# Substitutions in a minibinder against a Pedobacter DUF6266 protein

The target was a DUF6266 family protein from Pedobacter, possibly a single domain of it: MAILKNGLFGAVSGRLGNTVIYKRDNKMVVRMAGKRQAPPTEKELANRHAFAVLKGFLKAMKLFINIGFAAEAKSAGMYPMNMAFSVNRKHALRGVYPDIEVDYARVLLSFGSLRGLDNPAVVLEGNVLGFTWETDVSLGWPFAIDQVMVLAYFPDMVVQEGSGLQKAYFYLNAALRKTGHTSLTLPDGVAGERMEVYVAVVSDDRRSASMSQYLGALNC

The starting design was a 66-residue minibinder: HEVELIIDLEDLEMFFEPKQTEIIIEIMIEARGSKEDFERLALENKDYLPEETRKIALLFFLESVQ

The predicted pose of the binder on its target:
Amino acid sequence: MAILKNGLFGAVSGRLGNTVIYKRDNKMVVRMAGKRQAPPTEKELANRHAFAVLKGFLKAMKLFINIGFAAEAKSAGMYPMNMAFSVNRKHALRGVYPDIEVDYARVLLSFGSLRGLDNPAVVLEGNVLGFTWETDVSLGWPFAIDQVMVLAYFPDMVVQEGSGLQKAYFYLNAALRKTGHTSLTLPDGVAGERMEVYVAVVSDDRRSASMSQYLGALNC
Amino acid sequence: HEVELIIDLEDLEMFFEPKQTEIIIEIMIEARGSKEDFERLALENKDYLPEETRKIALLFFLESVQ
């Protein structure tokens, strides 16, 4: 007489044949019998380093990227972060292993054919970024009501757990294009930190976005 | 020979839709640490994994293998 105490599925919690699955530090750990592998080549190590560098950068800005890449990613059958990684992997990394870094002037946080801002500029006064752009060209509806997005990224800041600080600060609905200006207030905790500043534009119907525009580095 | 994968689900879900994430985890386990087997399995799933998606999935796989 066989007694099944938890049924078939009770016996597989954390073990399935020669495979063990469990959680450690909020990650899935899988152990199994596998194939002997050669040590990674220097090229493989370089590719892994490039991946880690770019993924860490883009992760801080996922909400901004999800909007700025949405239209083009949908057309290509891709997730926005997937397309952002693919585009930036080709053009926004510089250097050679082990000194691979983000080239902030070549970064795209938004991608598409929508007209960008005309002569955008930024100044920092205290903890407030002031953005301006020209609006007096032949801006008619619908371009006048395009949404402006602004972002500041802090590459050198070390974010302590529980500090409430972030590596990126942004507004996704900062202003209409026709407004010609907006501002972004930074928290006191980033005072003295270097930042990289970007703007982008999304159409009111969300069907198109601009290429993002890099406004340079500033010290908070 | 023992293979260990450490998989960051939050990162996968950021890059891939739910069905793609499910497939990628399955082929990570089935590949048993082999880059070549992962590439073959990913190509067998091209109806769900476009080419650019498969390239990024490979990077996640290689990151996961200890």

The site had two parts. The binder's N-terminal strand paired with a target strand through backbone hydrogen bonds to target Met28, Val30 and Met32. The binder's first and fourth helices covered a hydrophobic patch of target Phe51, Met81 and Phe85, bordered by target Lys55 and Lys59.

All structures and binding outcomes here were computed predictions, not measurements. Residues belong to the binder unless marked as the target's.

## Trial 1: E26S, P50N, E52D, F60I

Together, E26S, P50N, E52D and F60I were predicted to strengthen binding. In the fourth helix, the shorter Asp52 stayed against target Met78 but lost a hydrogen bond to target Ser86, while Ile60 kept target Phe51 and left target Lys55. Ser26 and Asn50 only grazed the target. Elsewhere, Leu9 gained a backbone hydrogen bond to target Asn26, which may have offset the losses. All four substitutions were carried forward.

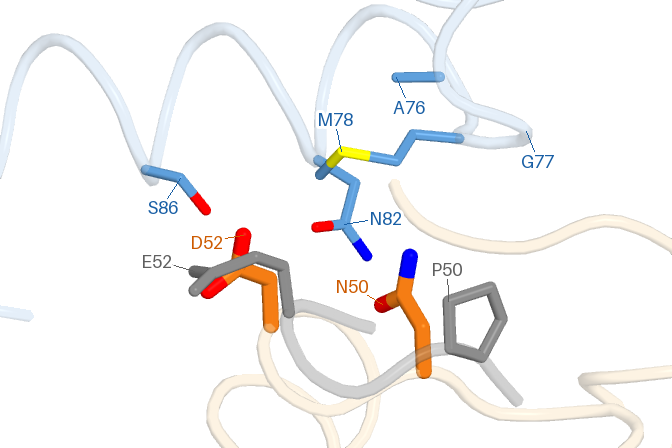
E52D and P50N near target Gly77, Met78 and Ser86, with old side chains gray, new ones orange and target residues blue. Each close-up shows one of several predicted models, with close polar atoms joined by dashes; the text counts only contacts that most of the models share.

## Trial 2: E4G, L5P, E13D

With E4G, L5P and E13D, predicted binding was much weaker. Gly4 lost glutamate's salt bridge to target Arg31, and the strand pairing slipped, moving position 5's backbone bond from target Val30 to Met32. Glycine is flexible and proline lacks an amide hydrogen, so both probably disrupted the strand. A new salt bridge from Asp13 to target Lys62 did not compensate.

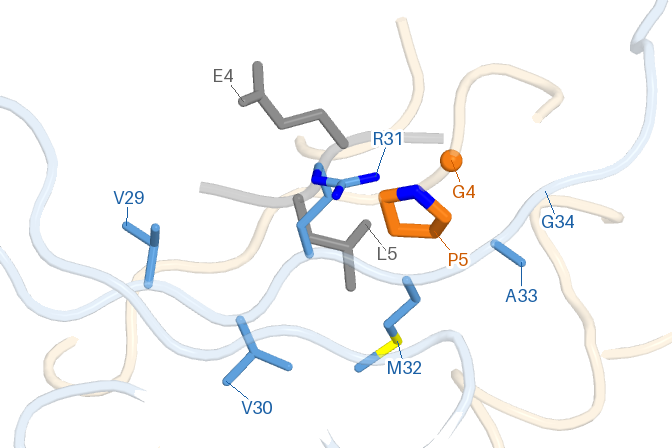
L5P and E4G beside target Val29 through Gly34.

## Trial 3: L5E, M14K, E30Y, R32E

The variant carrying L5E, M14K, E30Y and R32E was far less likely to bind, by the model. It could not be placed reliably on the target. Leu5 had rested on target Val30 and Met32, and Met14 among target Met81 and several lysines. Charging a hydrophobic contact and setting lysine among lysines were both plausible causes.

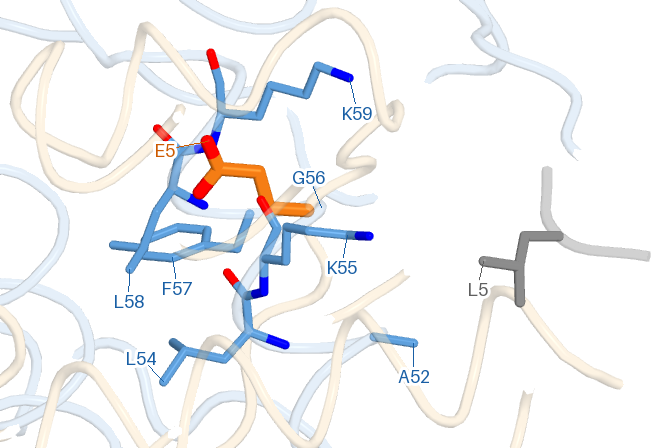
L5E laid onto the earlier design's pose, with target Ala52 and Leu54 through Lys59.

## Trial 4: M14V, E17N, I25L, E30L

M14V, E17N, I25L and E30L left predicted binding about the same and were not kept. The smaller Val14 held target Met81 but no longer reached target Lys55, Lys59 or Lys62. Leu25, in the second helix, added target Phe9 to its contact with target Met28, perhaps balancing that loss. Asn17 stayed on target Tyr79, and position 30 still made no lasting contact.

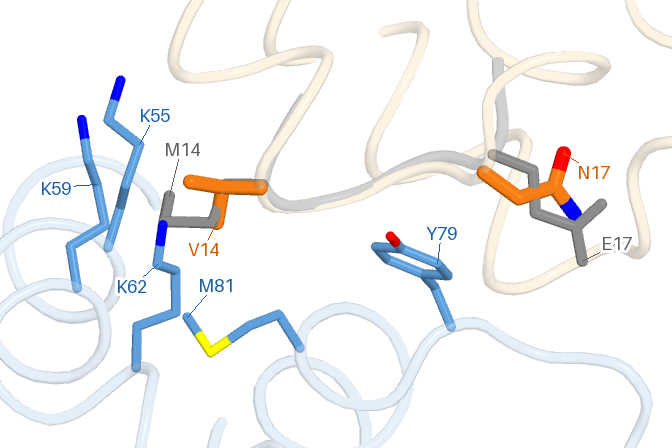
M14V and E17N with target Lys55, Lys59, Lys62, Tyr79 and Met81.

## Trial 5: L5V, M14T, S26L, E63V

The combination of L5V, M14T, S26L and E63V was far inferior by the score. Val5 preserved the backbone bond but lost leucine's packing against target Val30 and Met32, suggesting that strand pairing alone was insufficient. Thr14 lost target Lys55 and Lys62. Val63 exchanged target Phe51 and a salt bridge to target Lys55 for contact with target Arg48. Any of these losses could have contributed.

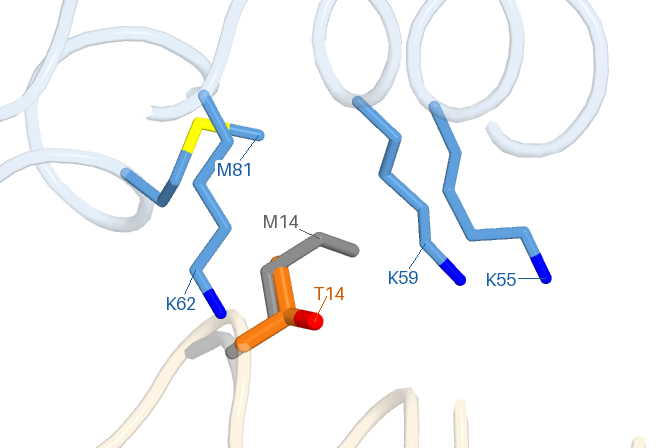
M14T among target Lys55, Lys59, Lys62 and Met81.

## Trial 6: H1Y, E4Y, I7W, D52S

H1Y, E4Y, I7W and D52S were predicted to weaken binding. The tyrosines removed His1's hydrogen bond to target Arg36 and Glu4's salt bridge to target Arg31. The bulky Trp7 reached target Val30 while Leu5 lost its packing there, possibly through crowding. Ser52 left target Met78 and hydrogen-bonded to target Asn82 and Ser86.

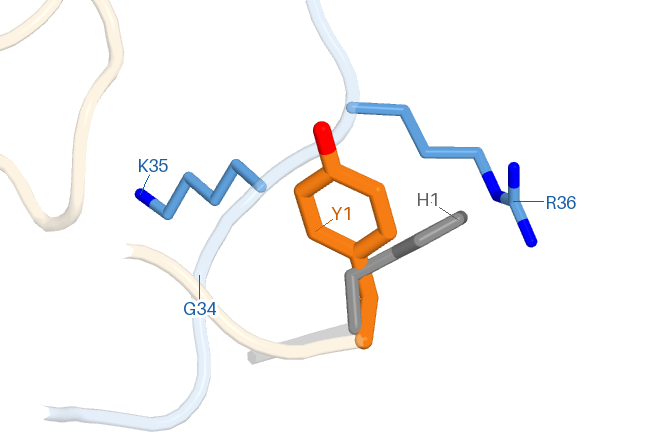
H1Y beside target Gly34, Lys35 and Arg36.

## Trial 7: E4Q, L9D, F15P, L41Y

Predicted binding was far weaker after E4Q, L9D, F15P and L41Y. No dependable complex emerged, leaving only the old contacts as clues. In the first helix, Leu9 had lain against target Asn26 through Met28, and Phe15 against target Phe51, Met81 and Phe85. Aspartate and proline probably removed much of this packing, and proline may also have distorted the helix.

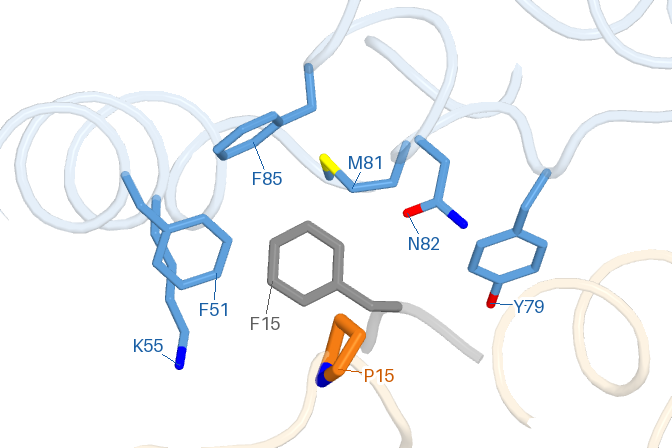
F15P with target Phe51, Met81 and Phe85.

## Trial 8: V3T, F15H, E17Q, E63K

V3T, F15H, E17Q and E63K made the design much less likely to bind, by the model. Lys63 replaced the salt bridge to target Lys55 with a close pair of positive charges, a likely penalty. His15 hydrogen-bonded to target Asn82 but lost target Met81, and its polar ring may have suited the hydrophobic patch poorly. Thr3 lost target Gly34, whereas Gln17 retained target Tyr79.

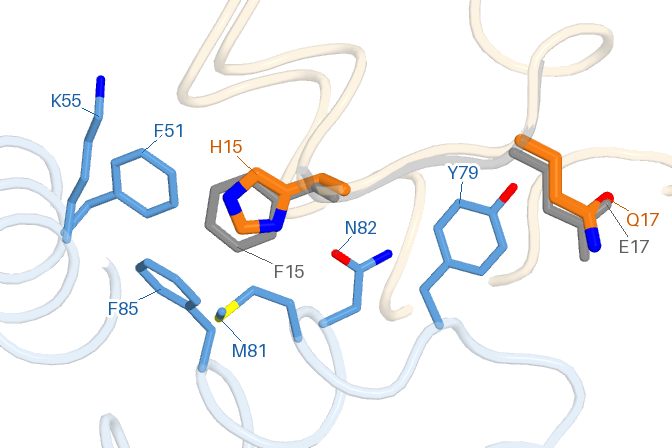
F15H and E17Q near target Phe51, Tyr79, Asn82 and Phe85.

## Trial 9: E17P, E30Q, I56T

Predicted binding was stronger with E17P, E30Q and I56T. Thr56 gave up target Phe51 but kept target Phe85 and added a hydrogen bond to target Asn82. With both a methyl and a hydroxyl group, threonine plausibly suited this edge of the patch. Pro17 remained on target Tyr79 and may have stiffened its loop, while Gln30 reached target Met1. This became the best design so far.

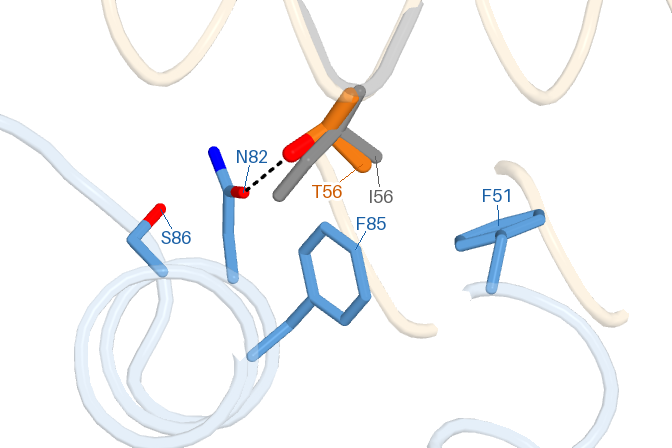
I56T with target Phe51, Asn82, Phe85 and Ser86.

## Trial 10: E13K, E22D, Q30N, D52N

The variant with E13K, E22D, Q30N and D52N was inferior by the score. Neutral Asn52 kept target Met78 but lost target Ser86, and the shorter Asn30 no longer reached target Met1. Thr56 also came away from target Phe85. Positions 13 and 22 had little contact to lose, so thinner packing around the fourth helix was one possible explanation.

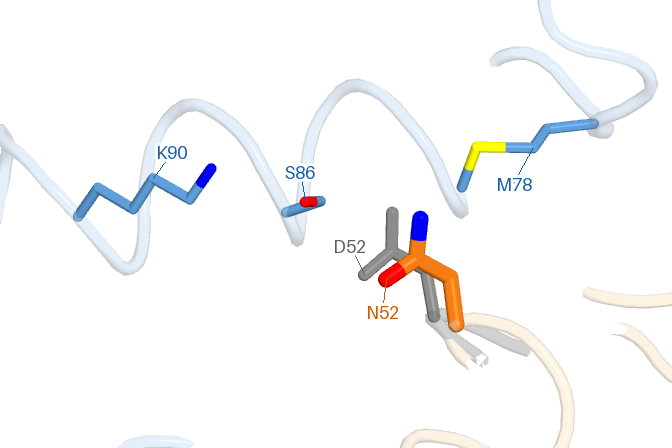
D52N near target Met78, Ser86 and Lys90.

## Trial 11: V3T, E4D, E22D, D52P

V3T, E4D, E22D and D52P gave weaker predicted binding. Thr3 retained its backbone bond but lost valine's packing on target Met32 and Gly34. Asp4 preserved the salt bridge to target Arg31 yet lost target Val29, suggesting that length mattered as well as charge. Pro52 lost contact with target Ser86.

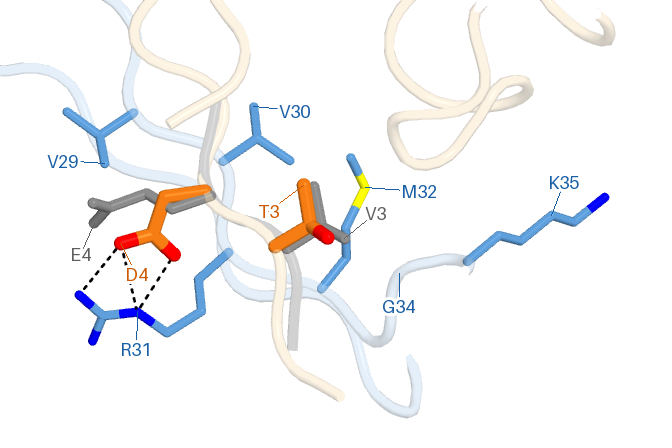
V3T and E4D along target Val29, Arg31, Met32 and Gly34.

## Trial 12: E10D, E13N, E22Q, D52E

E10D, E13N, E22Q and D52E produced a roughly equivalent design by the score, and it was not adopted. Asp10 gained a hydrogen bond to target Asn26, and Glu52 one to target Ser86. Meanwhile, Leu9 left target Lys27 and Asn50 left target Met78, so gains and losses may have cancelled.

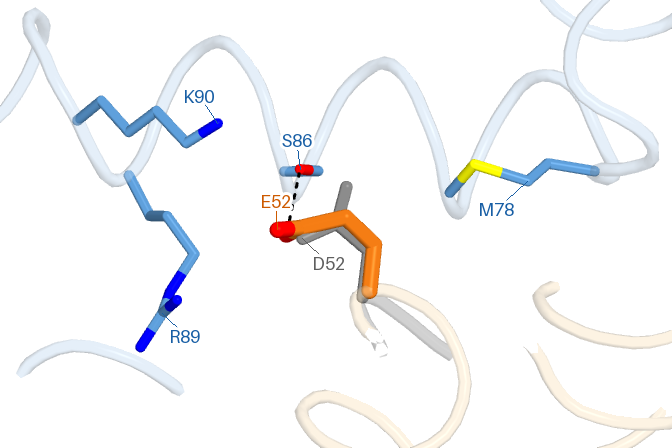
D52E beside target Met78, Ser86, Arg89 and Lys90.

## Trial 13: T21K, E39L, K55E, I60F

T21K, E39L, K55E and I60F made the design more likely to bind, by the model. The binder's Lys55 had lacked a stable partner, whereas Glu55 formed a salt bridge with target Arg89, which Leu59 now also touched. This charge reversal was a plausible contributor, though it was never tested alone. The restored Phe60 contacted target Phe51 as isoleucine had, and positions 21 and 39 stayed off the interface. All four were carried into the best design so far.

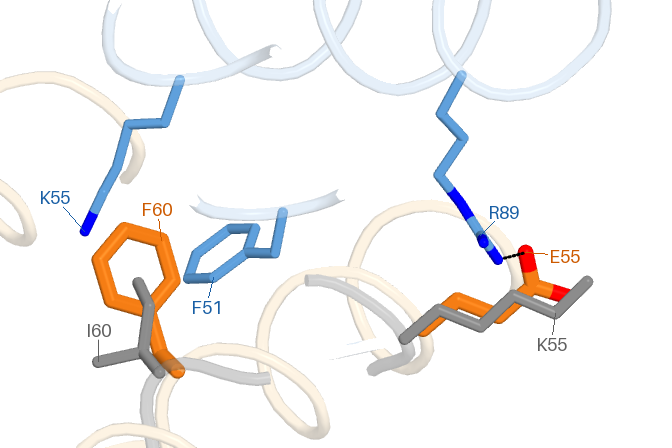
I60F and K55E with target Phe51, Lys55 and Arg89.

## Trial 14: E4V, L9M, N50R, E63Y

E4V, L9M, N50R and E63Y were together predicted to weaken binding. Met9 added packing on target Asn26 and Lys27, and Arg50 on target Ala76. However, Val4 lost target Val29, and Tyr63, though still against target Phe51, lost the salt bridge to target Lys55. The extra packing apparently could not replace the two glutamates.

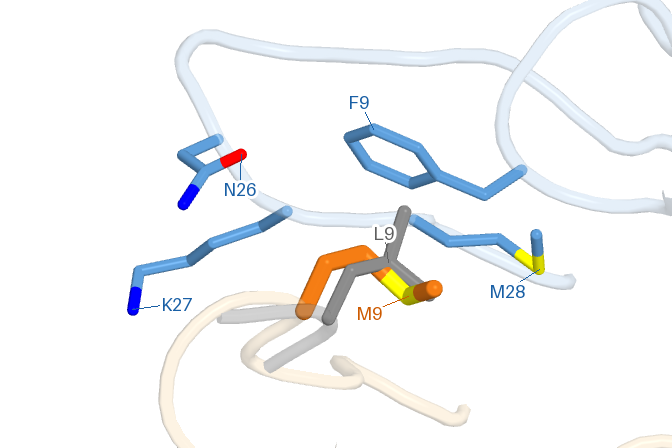
L9M near target Phe9, Asn26, Lys27 and Met28.

## Trial 15: P17I, S26N, D52E

Predicted binding was essentially unchanged by P17I, S26N and D52E, which were not retained. Ile17 touched target Met78 as well as Tyr79, while Glu52 traded aspartate's salt bridge with target Lys90 for packing on target Met78. Position 26 remained out of contact.

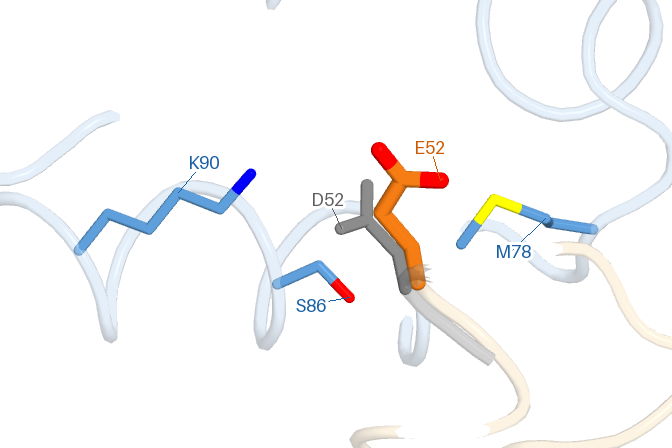
D52E with target Met78, Ser86 and Lys90.

## The resulting design

The best design overall came from trial 13: HEVELIIDLEDLEMFFPPKQKEIIISIMIQARGSKEDFLRLALENKDYLNEDTRETALLFFLESVQ

It differed from the start by E17P, T21K, E26S, E30Q, E39L, P50N, E52D, K55E and I56T, and its predicted binding was far stronger.

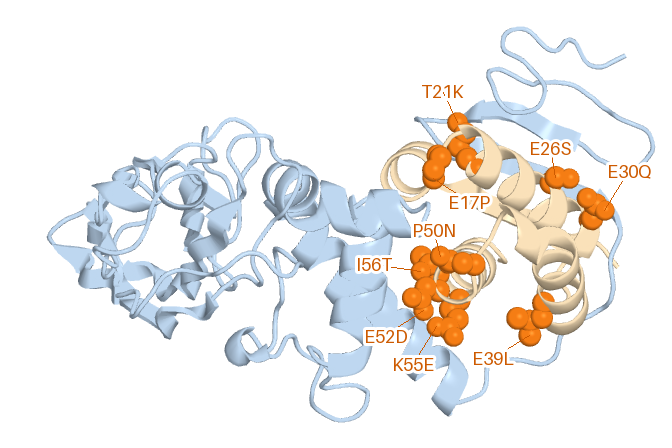
The final complex, with the target pale blue, the binder pale orange and side chains that differ from the start as orange spheres.

## What the target wants from a binder

Because substitutions came in groups, preferences at single positions remained inferences. The predictions favored an intact N-terminal strand, with hydrophobic Val3, Leu5 and Ile7 along target Met32, Val30 and Met28, and Glu4 across target Val29 and Arg31. They also favored Leu9 on target Met28, and Phe15 and Leu59 on the hydrophobic patch, with Thr56 bonding to target Asn82 at its edge.

Around the patch, they favored acids facing the target's basic residues: Glu63 for target Lys55, Glu55 for target Arg89, and aspartate or glutamate at position 52 near target Lys90. Position 17 tolerated varied side chains, position 14 methionine or valine, and position 60 phenylalanine or isoleucine.

The predictions argued against glycine or proline in the strand, a shorter or charged residue at position 5, polar replacements at positions 3, 9, 14 and 15, and removal of the acids at positions 4, 52 and 63.